The target was a DUF305 domain-containing protein from Aquabacterium sp., possibly a single domain of it. The site was a helical surface rich in lysines, and the binder was an antibody Fv.

Target sequence: MEHSQGAMHMGADMKPGHDHGSTVMGQAMHKGMQSMQEMKMSGDVDKDFAMMMKMHHQQALEMAKIEIDHGKSEQLKAMAKKMIKDQTKEIGQLDKWLKSNP

Starting Fv: VH: EVQLVESGGGLIQPGGSLRLSCAASGLTDGVYYSSWVRQAPGKGLEWVSVIFEYGLTAYADSVKGRFTISRDNSKNTLYLQMNSLRAEDTAVYYCARSDFDSESWGQGTLVTVSS VL: DIQMTQSPSSLSASVGDRVTITCQASQDIDDDLNWYQQKPGKAPKLLIYDATDLQTGVPSRFSGSGSGTDFTFTISSLQPEDIATYYCQQDYLLSATFGQGTRLEIK

Modelled complex:
């Protein structure tokens, strides 16, 4: 049984069968899923879409950074860089919409 | 209506170090990335570095390994740590802050690298 | 780094003229191309982003077109206050690159 403490600080590269990047990716995904579960729905589908999509994109940016930092595939790293650029712009568009529609 | 003020420029000898600061004021909701851009006297603009959400950074090849961009969100301040300075680093350094539909620039701080 | 080749390096035109500046990228950058104006002693000012989108508050005489590798910036009717140096900038991925600039003067 792998400990969350070990994965948190020292054990990322020491987990059997998982490299450090994979362990960090799993932690990012778990955190992102928890955040989405805690999100309160407003009852307006447009507001809910904007908030959920913004959160999804923020999680994607974190995952893309992990691929760039720890990944071995130049193709996937290039895809991750493009995702960061594009989704950063989309977060801004979603934020602007949310501010205009409180 | 974000206002940016750079500081920390000055005269330094080659091989020296300087830390530039860029203090932001005003509402800054939705800041997506911040950058440094420089301009040597009488020359064109040269992008230097960017910092994105979650601390992802990129650098121009000419400064990679010598310069470090960072920010302190509690102070609304962007930094550029410049090490191993060279004569070709002499320039006015601008900070810029990019939101979705707006972009703010400071007025620049002069760095002169000379003996 | 992606290279940006801007033409011409300098340009003189009369008030009311149509002015065109071009920028060519060394690789496909989609529409991730910005146009900046810089007046002497001042910080740059963003005019156009994503090749064609006019920044808030920028007069409609400014426009941009193109995608991929070839981009054009146009001033439809030159005004005296348009004296400046103009730069294209790619921001396709995490990094950015400016063209060398076009100095625009009024005859």
């Amino acid at each position: 049984m792998e400990h969350s403490q070990g994965a948190m600080h020292m054990g990322a590269d020491m987990k059997p069968g998982h490299d450090h990047g994979s362990t960090v990716m799993g932690q990012a995904m778990h955190k992102g899923m928890q955040s989405m579960q805690e999100m309160k729905m407003s009852g307006d589908v447009d507001k809910d879409f904007a908030m959920m999509m913004k959160m999804h994109h923020q999680q994607a940016l974190e995952m893309a950074k992990i691929e760039i930092d720890h990944g071995k595939s130049e193709q996937l790293k290039a895809m991750a860089k493009k995702m960061i650029k594009d989704q950063t712009k989309e977060i801004g568009q979603l934020d602007k919409w949310l501010k205009s529609n409180p | 209506e974000v206002q940016l003020v750079e500081s920390g420029g000055g005269l330094i000898q080659p091989g020296g170090s300087l830390r530039l600061s860029c203090a932001a004021s005003g509402l800054t909701d939705g800041v997506y990335y911040s950058s440094w851009v420089r301009q040597a006297p009488g020359k064109g603009l040269e992008w230097v570095s960017v910092i994105f959400e979650y601390g992802l950074t990129a650098y121009a090849d000419s400064v990679k390994g010598r310069f470090t961009i960072s920010r302190d969100n509690s102070k609304n301040t962007l930094y550029l740590q410049m090490n191993s300075l060279r004569a070709e680093d002499t320039a006015v350094y601008y900070c810029a802050r990019s939101d979705f539909d707006s972009e703010s620039w400071g007025q620049g701080t002069l760095v002169t690298v000379s003996s | 780094d992606i290279q940006m080749t801007q033409s011409p390096s300098s340009l003189s035109a009369s008030v009311g003229d149509r002015v065109t500046i071009t920028c060519q990228a060394s690789q496909d950058i989609d529409d991730d191309l910005n146009w900046y104006q810089q007046k002497p002693g001042k910080a740059p000012k963003l005019l156009i982003y994503d090749a064609t989108d006019l920044q808030t508050g920028v007069p409609s005489r400014f426009s941009g077109s193109g995608s991929g590798t070839d981009f054009t910036f146009t001033i439809s009717s030159l005004q005296p206050e348009d004296i400046a140096t103009y730069y294209c900038q790619q921001d396709y991925l995490l990094s950015a690159t400016f063209g060398q600039g076009t100095r625009l003067e009024i005859k």

All structures and binding effects here were computed rather than measured, and may be mistaken. Binder residues are marked HC (heavy chain) or LC (light chain), and unmarked residues belong to the target. Numbering is sequential along each chain.

## LC Tyr92 to Arg

The first mutant changed LC Tyr92, in CDR-L3, to Arg. The starting design had no reliable placement on the target, so the tyrosine had no assignable contacts. When the mutation was modeled, the complex was destabilized. It remained unplaced, and extra positive charge may have suited this surface poorly. The start stayed the running best.

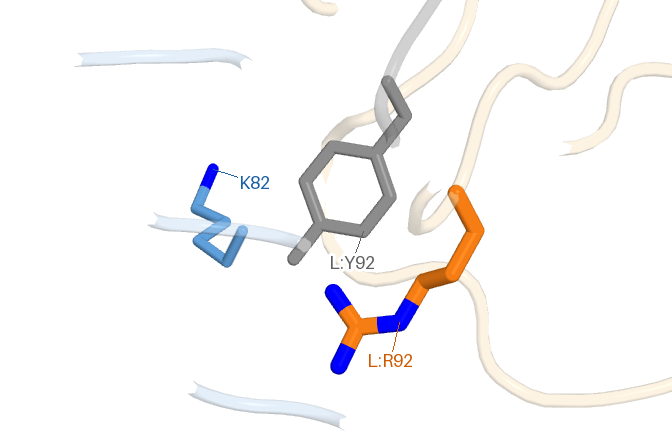
LC Tyr92 to Arg near Lys82, with the old side chain gray, the new one orange and target residues blue. The close-ups each come from a single predicted structure, whose polar contacts are dashed; the discussion ignores those that don't recur across predictions.

## HC Thr28 to Asp, LC Leu93 to Asn

Next, HC Thr28 in CDR-H1 became Asp and LC Leu93 in CDR-L3 became Asn, again with no known contacts beforehand. As a result, predicted affinity increased, and this became the running best. The Fv now had a defined position, although HC Asp28 held no persistent contact and LC Asn93 only grazed Lys81 and Lys85. Greater polarity and negative charge may have helped, but neither mutation could be credited alone.

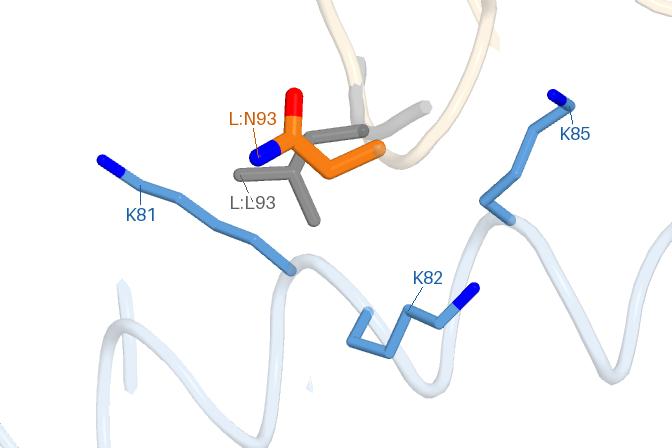
LC Leu93 to Asn, with Lys81, Lys82 and Lys85.

## HC Tyr33 to Asn, HC Phe100 to His

HC Tyr33 in CDR-H1, which rested on Lys85, became Asn. HC Phe100 in CDR-H3, which lay across Lys89, Gly92, Gln93 and Lys96, became His. This variant was predicted to bind less tightly than the running best, and it could no longer be placed reliably. Large aromatic rings pack well against the hydrocarbon stems of lysines, and shrinking either or both probably weakened that packing.

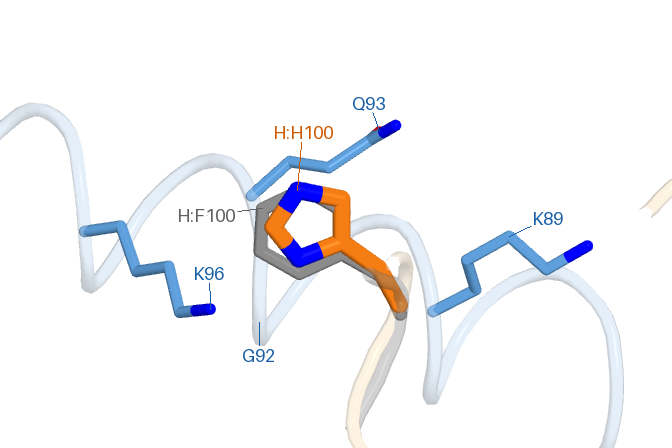
HC Phe100 to His, with Lys89, Gly92, Gln93 and Lys96.

## HC Phe100 to Tyr

Here HC Phe100 alone became Tyr, adding a hydroxyl to the ring covering that same patch. The tyrosine form was expected to grip the target less tightly. It still met Lys89, Gln93 and Lys96 but left Gly92, and LC Tyr92 lost its backbone hydrogen bond to Lys82. Glycine lets a ring lie close to a helix, and the hydroxyl may have disturbed that fit.

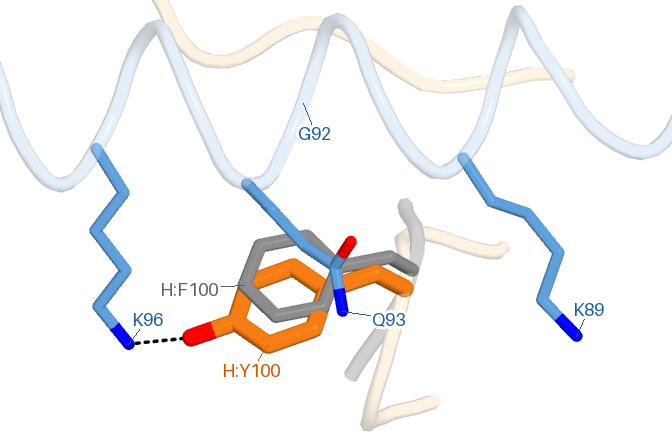
HC Phe100 to Tyr, with Lys89, Gly92, Gln93 and Lys96.

## LC Asp32 to Tyr, LC Tyr92 to Arg

LC Asp32 in CDR-L1, salt-bridged to Lys82 but close to the like-charged Asp86, became Tyr. LC Tyr92, which packed against Lys82 and made a backbone hydrogen bond to it, became Arg. The prediction for this pair was reduced binding. No dependable arrangement emerged. Removing an acid and adding a base beside Lys82 plausibly outweighed any relief from Asp86.

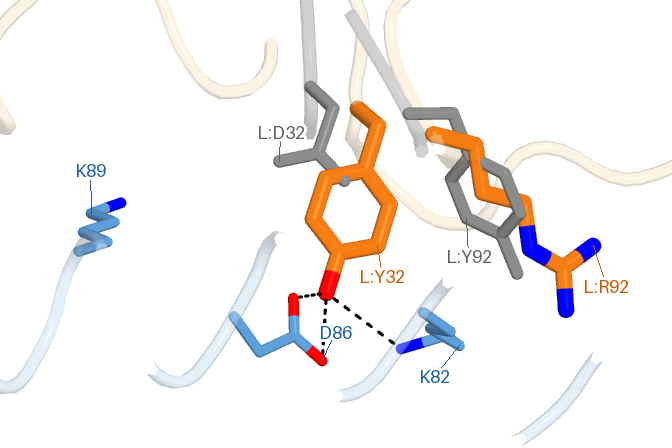
LC Asp32 to Tyr and LC Tyr92 to Arg, with Lys82, Asp86 and Lys89.

## HC Phe100 to Leu, LC Asp32 to Asn

HC Phe100, on the Gly92 patch, became Leu, while LC Asp32, paired with Lys82, became Asn. When these were modeled, the complex was destabilized, and its geometry became uncertain. Leucine lacks a flat face and asparagine lacks a charge, so either loss could have been responsible.

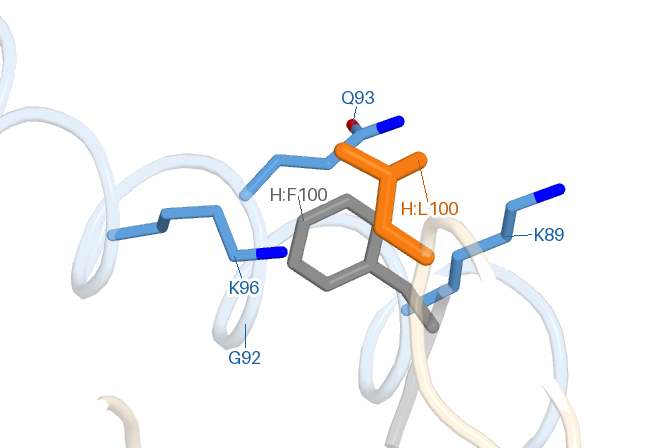
HC Phe100 to Leu, with Lys89, Gly92, Gln93 and Lys96.

## HC Asp99 to Gly

HC Asp99 in CDR-H3, which had no lasting contact with the target, became Gly. Predicted affinity decreased, and the Fv lost its defined position. Contacts did not explain this, but glycine may have loosened the loop carrying HC Phe100.

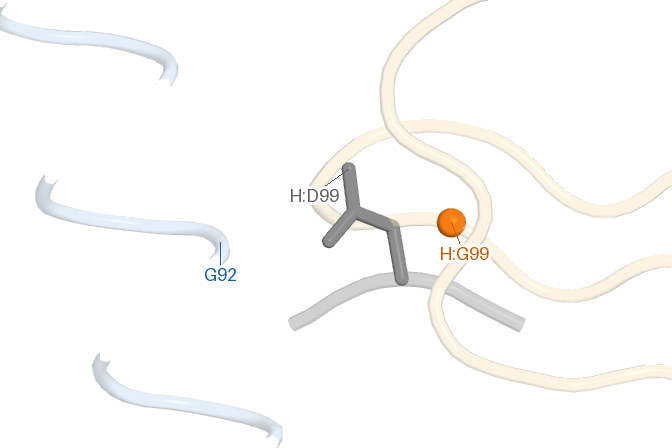
HC Asp99 to Gly, with Gly92.

## HC Phe52 to Tyr

HC Phe52 in CDR-H2, lying against Ile84 and Lys85, became Tyr. This variant was predicted to bind about as tightly as the running best, and it was not kept. The ring retained Ile84 and exchanged Lys85 for Thr88, suggesting that there was room for a hydroxyl but little to gain from it.

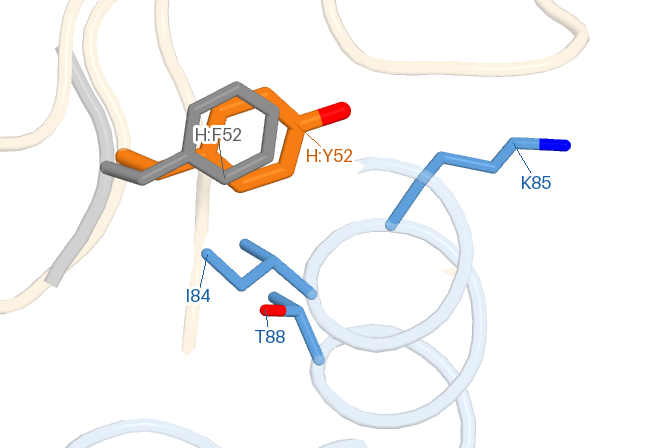
HC Phe52 to Tyr, with Ile84, Lys85 and Thr88.

## HC Asp99 to Tyr

HC Asp99, still without a regular partner on the target, now became Tyr. This form was expected to grip more tightly and became the running best. The tyrosine made no stable contact either, but HC Val31 now packed against Gly92 and HC Tyr54 against Lys65. Taken with the glycine result, this suggested an indirect effect, with a bulkier side chain supporting the loops.

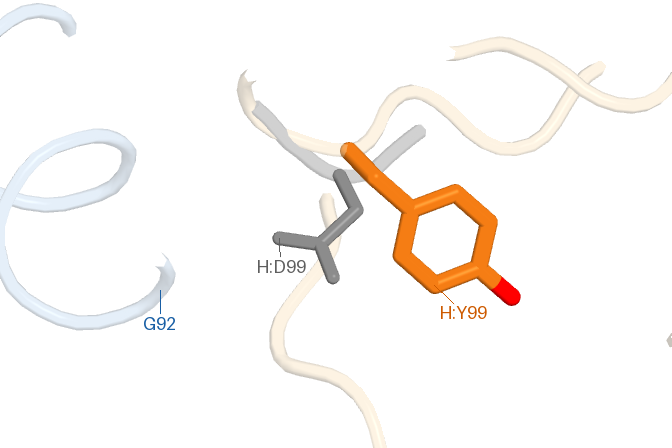
HC Asp99 to Tyr, with Gly92.

## HC Asp29 to Gln, LC Tyr92 to Arg

HC Asp29 in CDR-H1, which held Lys99 through packing, a salt bridge and a backbone hydrogen bond, became Gln. LC Tyr92, still against Lys82, became Arg. The prediction was sharply reduced binding. HC Gln29 let go of Lys99, and LC Arg92 put positive charge beside Lys82. LC Asp30 also lost its salt bridge to Lys82, and HC Val31 left Gly92. Charge complementarity probably suffered at both ends of the interface.

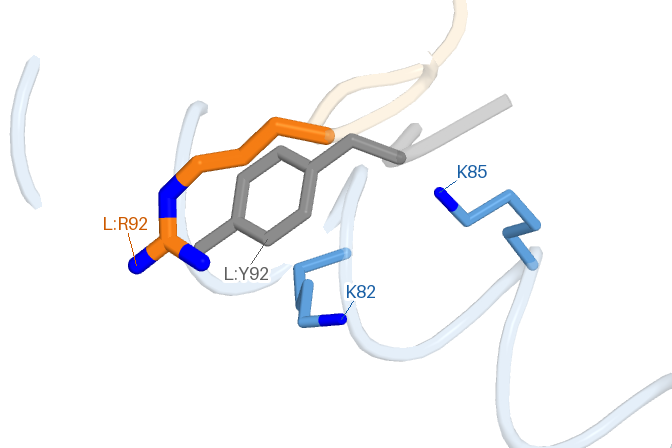
LC Tyr92 to Arg, with Lys82 and Lys85.

## HC Leu56 to Ile

HC Leu56 in CDR-H2, which touched Lys65, Ile68 and Ile84, became Ile. In the model the complex was stabilized, giving a new running best. The isoleucine kept Lys65 and Ile84 but not Ile68, while HC Asp29 lost its salt bridge to Lys99 and HC Tyr54 left Lys65. These losses did not account for the gain, though the beta-branched side chain may have steadied the loop.

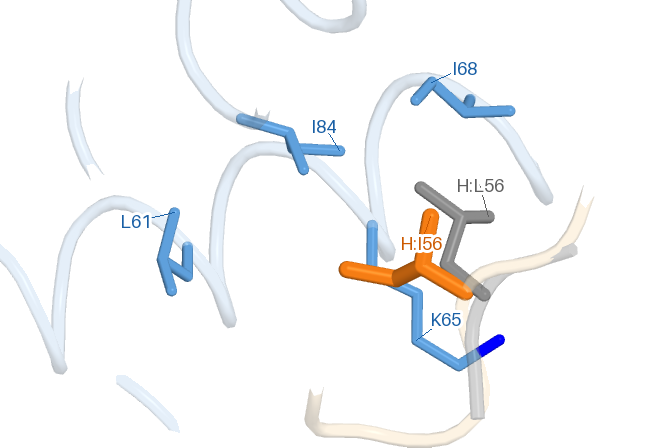
HC Leu56 to Ile, with Leu61, Lys65, Ile68 and Ile84.

## HC Phe52 to Ser, LC Asp91 to Asn

HC Phe52, now covering Ile84, Lys85 and Thr88, became Ser. LC Asp91 in CDR-L3, which held Lys85 by a salt bridge and a backbone hydrogen bond, became Asn. Predicted affinity fell steeply. The serine made no lasting contact, while the asparagine kept the hydrogen bond and packed against Lys85 without the charge pairing. HC Tyr33 picked up Thr88, but HC Val31 left Gly92 and Asp95. Losing the ring was a likely cause, though the lost charge may have contributed.

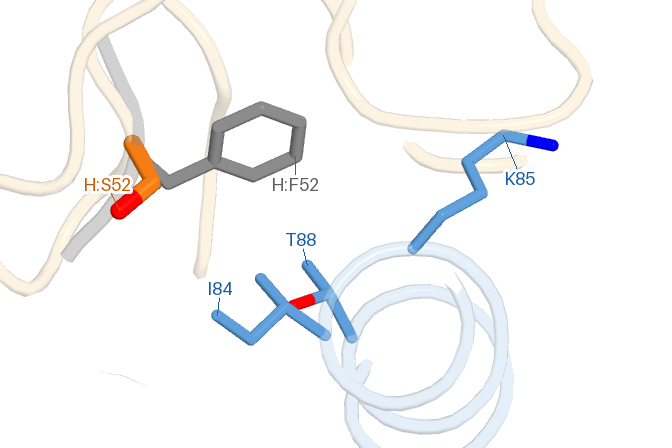
HC Phe52 to Ser, with Ile84, Lys85 and Thr88.

## LC Asp30 to Pro

LC Asp30 in CDR-L1, salt-bridged to Lys82, became Pro. This variant was predicted to bind about as tightly as the running best, which stayed in place. The proline did not engage the target, so the bridge seemed dispensable, perhaps because LC Asp32 could pair with the same lysine.

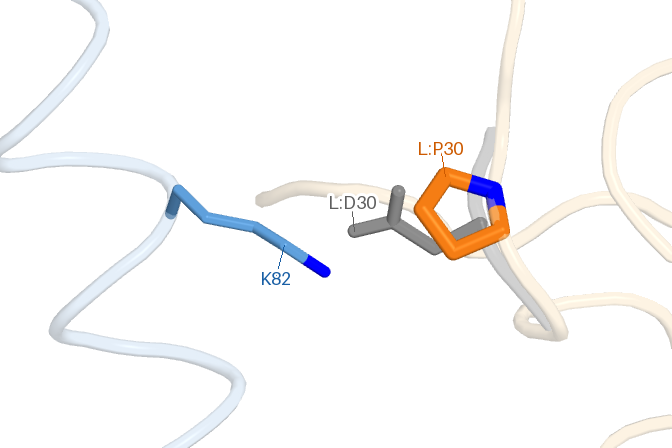
LC Asp30 to Pro, with Lys82.

## HC Tyr54 to His, LC Leu94 to Asp

HC Tyr54 in CDR-H2, against Leu61 and Glu62, became His, and LC Leu94 in CDR-L3, against Lys81 and Ile84, became Asp. This form was expected to grip more tightly and became the running best. HC His54 kept the packing and hydrogen-bonded to Gln58, as did neighboring HC Glu53. LC Asp94 left Ile84 but stayed against Lys81, adding a hydrogen bond between the two backbones. LC Asn93 gained a backbone hydrogen bond to Lys85, while LC Asp91 lost its salt bridge there. The new hydrogen bonds probably helped, but the contributions of the two mutations could not be separated.

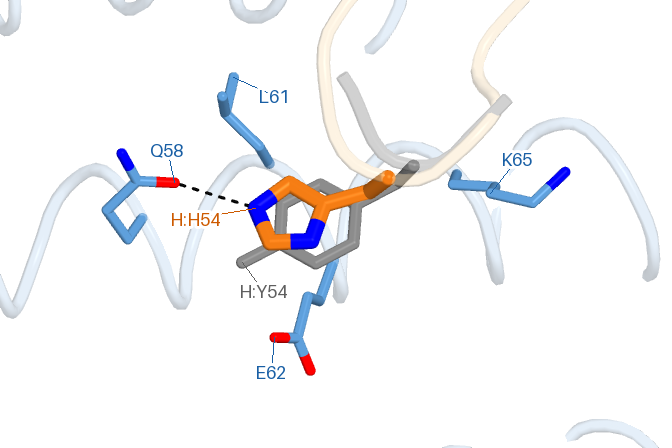
HC Tyr54 to His, with Gln58, Leu61, Glu62 and Lys65.

## HC Asp29 to Phe, LC Asp50 to Arg

HC Asp29, which retained a backbone hydrogen bond to Lys99, became Phe. LC Asp50 in CDR-L2, salt-bridged to Lys89, became Arg. The prediction was greatly reduced binding. The phenylalanine only brushed Asp95 and Lys99, and the arginine found no stable partner. LC Asp91 packed against Lys85 and recovered its salt bridge, but LC Asp94 lost its backbone bond to Lys81. Stripping acids from opposite lysines, and reversing one charge, was the likely cost.

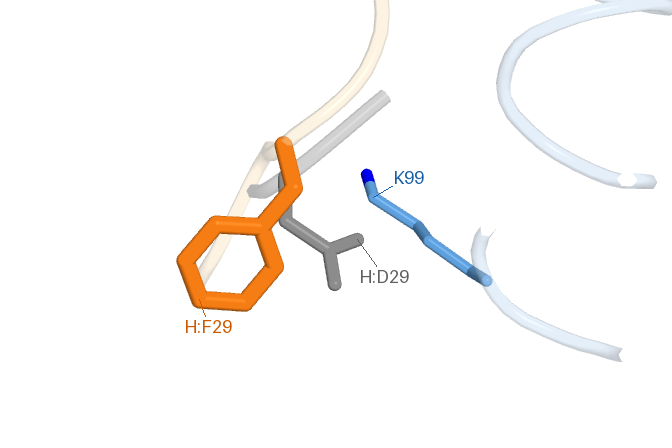
HC Asp29 to Phe, with Lys99.

## The final design

The best design overall carried HC Thr28 to Asp, Tyr54 to His, Leu56 to Ile and Asp99 to Tyr in the heavy chain, with LC Leu93 to Asn and LC Leu94 to Asp. It was predicted to bind far better than the start, with a confidently modeled interface.

Final Fv: VH: EVQLVESGGGLIQPGGSLRLSCAASGLDDGVYYSSWVRQAPGKGLEWVSVIFEHGITAYADSVKGRFTISRDNSKNTLYLQMNSLRAEDTAVYYCARSYFDSESWGQGTLVTVSS VL: DIQMTQSPSSLSASVGDRVTITCQASQDIDDDLNWYQQKPGKAPKLLIYDATDLQTGVPSRFSGSGSGTDFTFTISSLQPEDIATYYCQQDYNDSATFGQGTRLEIK

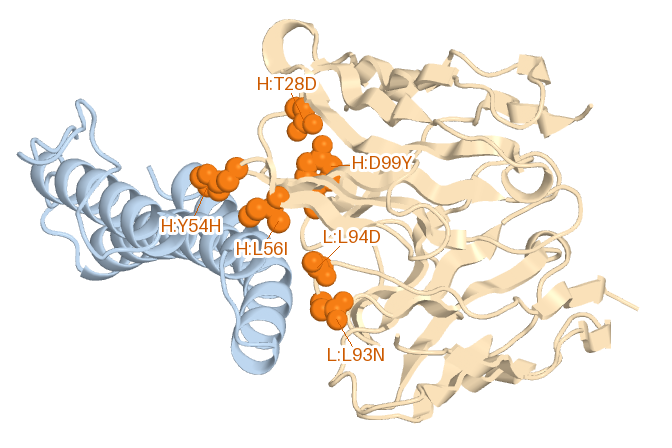
The final complex, with the target pale blue, the binder pale orange and side chains that differ from the start as orange spheres.

## What the target wanted

The predictions favored nonpolar packing on the helices, surrounded by acids and hydrogen-bonding groups. Phe was preferred at HC 100 over Gly92, Phe or Tyr at HC 52 over Ile84, and Ile at HC 56. HC Val31 and HC Tyr33 extended that packing, and Tyr at HC 99 seemed to help indirectly.

Around these, LC Asp32 paired with Lys82, LC Asp50 with Lys89 and HC Asp101 with Lys96, while HC Asp29 held Lys99. HC Glu53 and HC His54 engaged Gln58, and LC Asp91, LC Asn93 and LC Asp94 made backbone hydrogen bonds around Lys81 and Lys85. Many of these positions were changed only in pairs or not at all, so their individual value remained uncertain.

The predictions argued against arginine facing the lysines, especially in place of LC Tyr92, against glycine at HC 99 and against a hydroxyl on HC Phe100. Mutants that combined smaller aromatic replacements or lost acids also fared poorly, although the acid at LC 30 could be spared.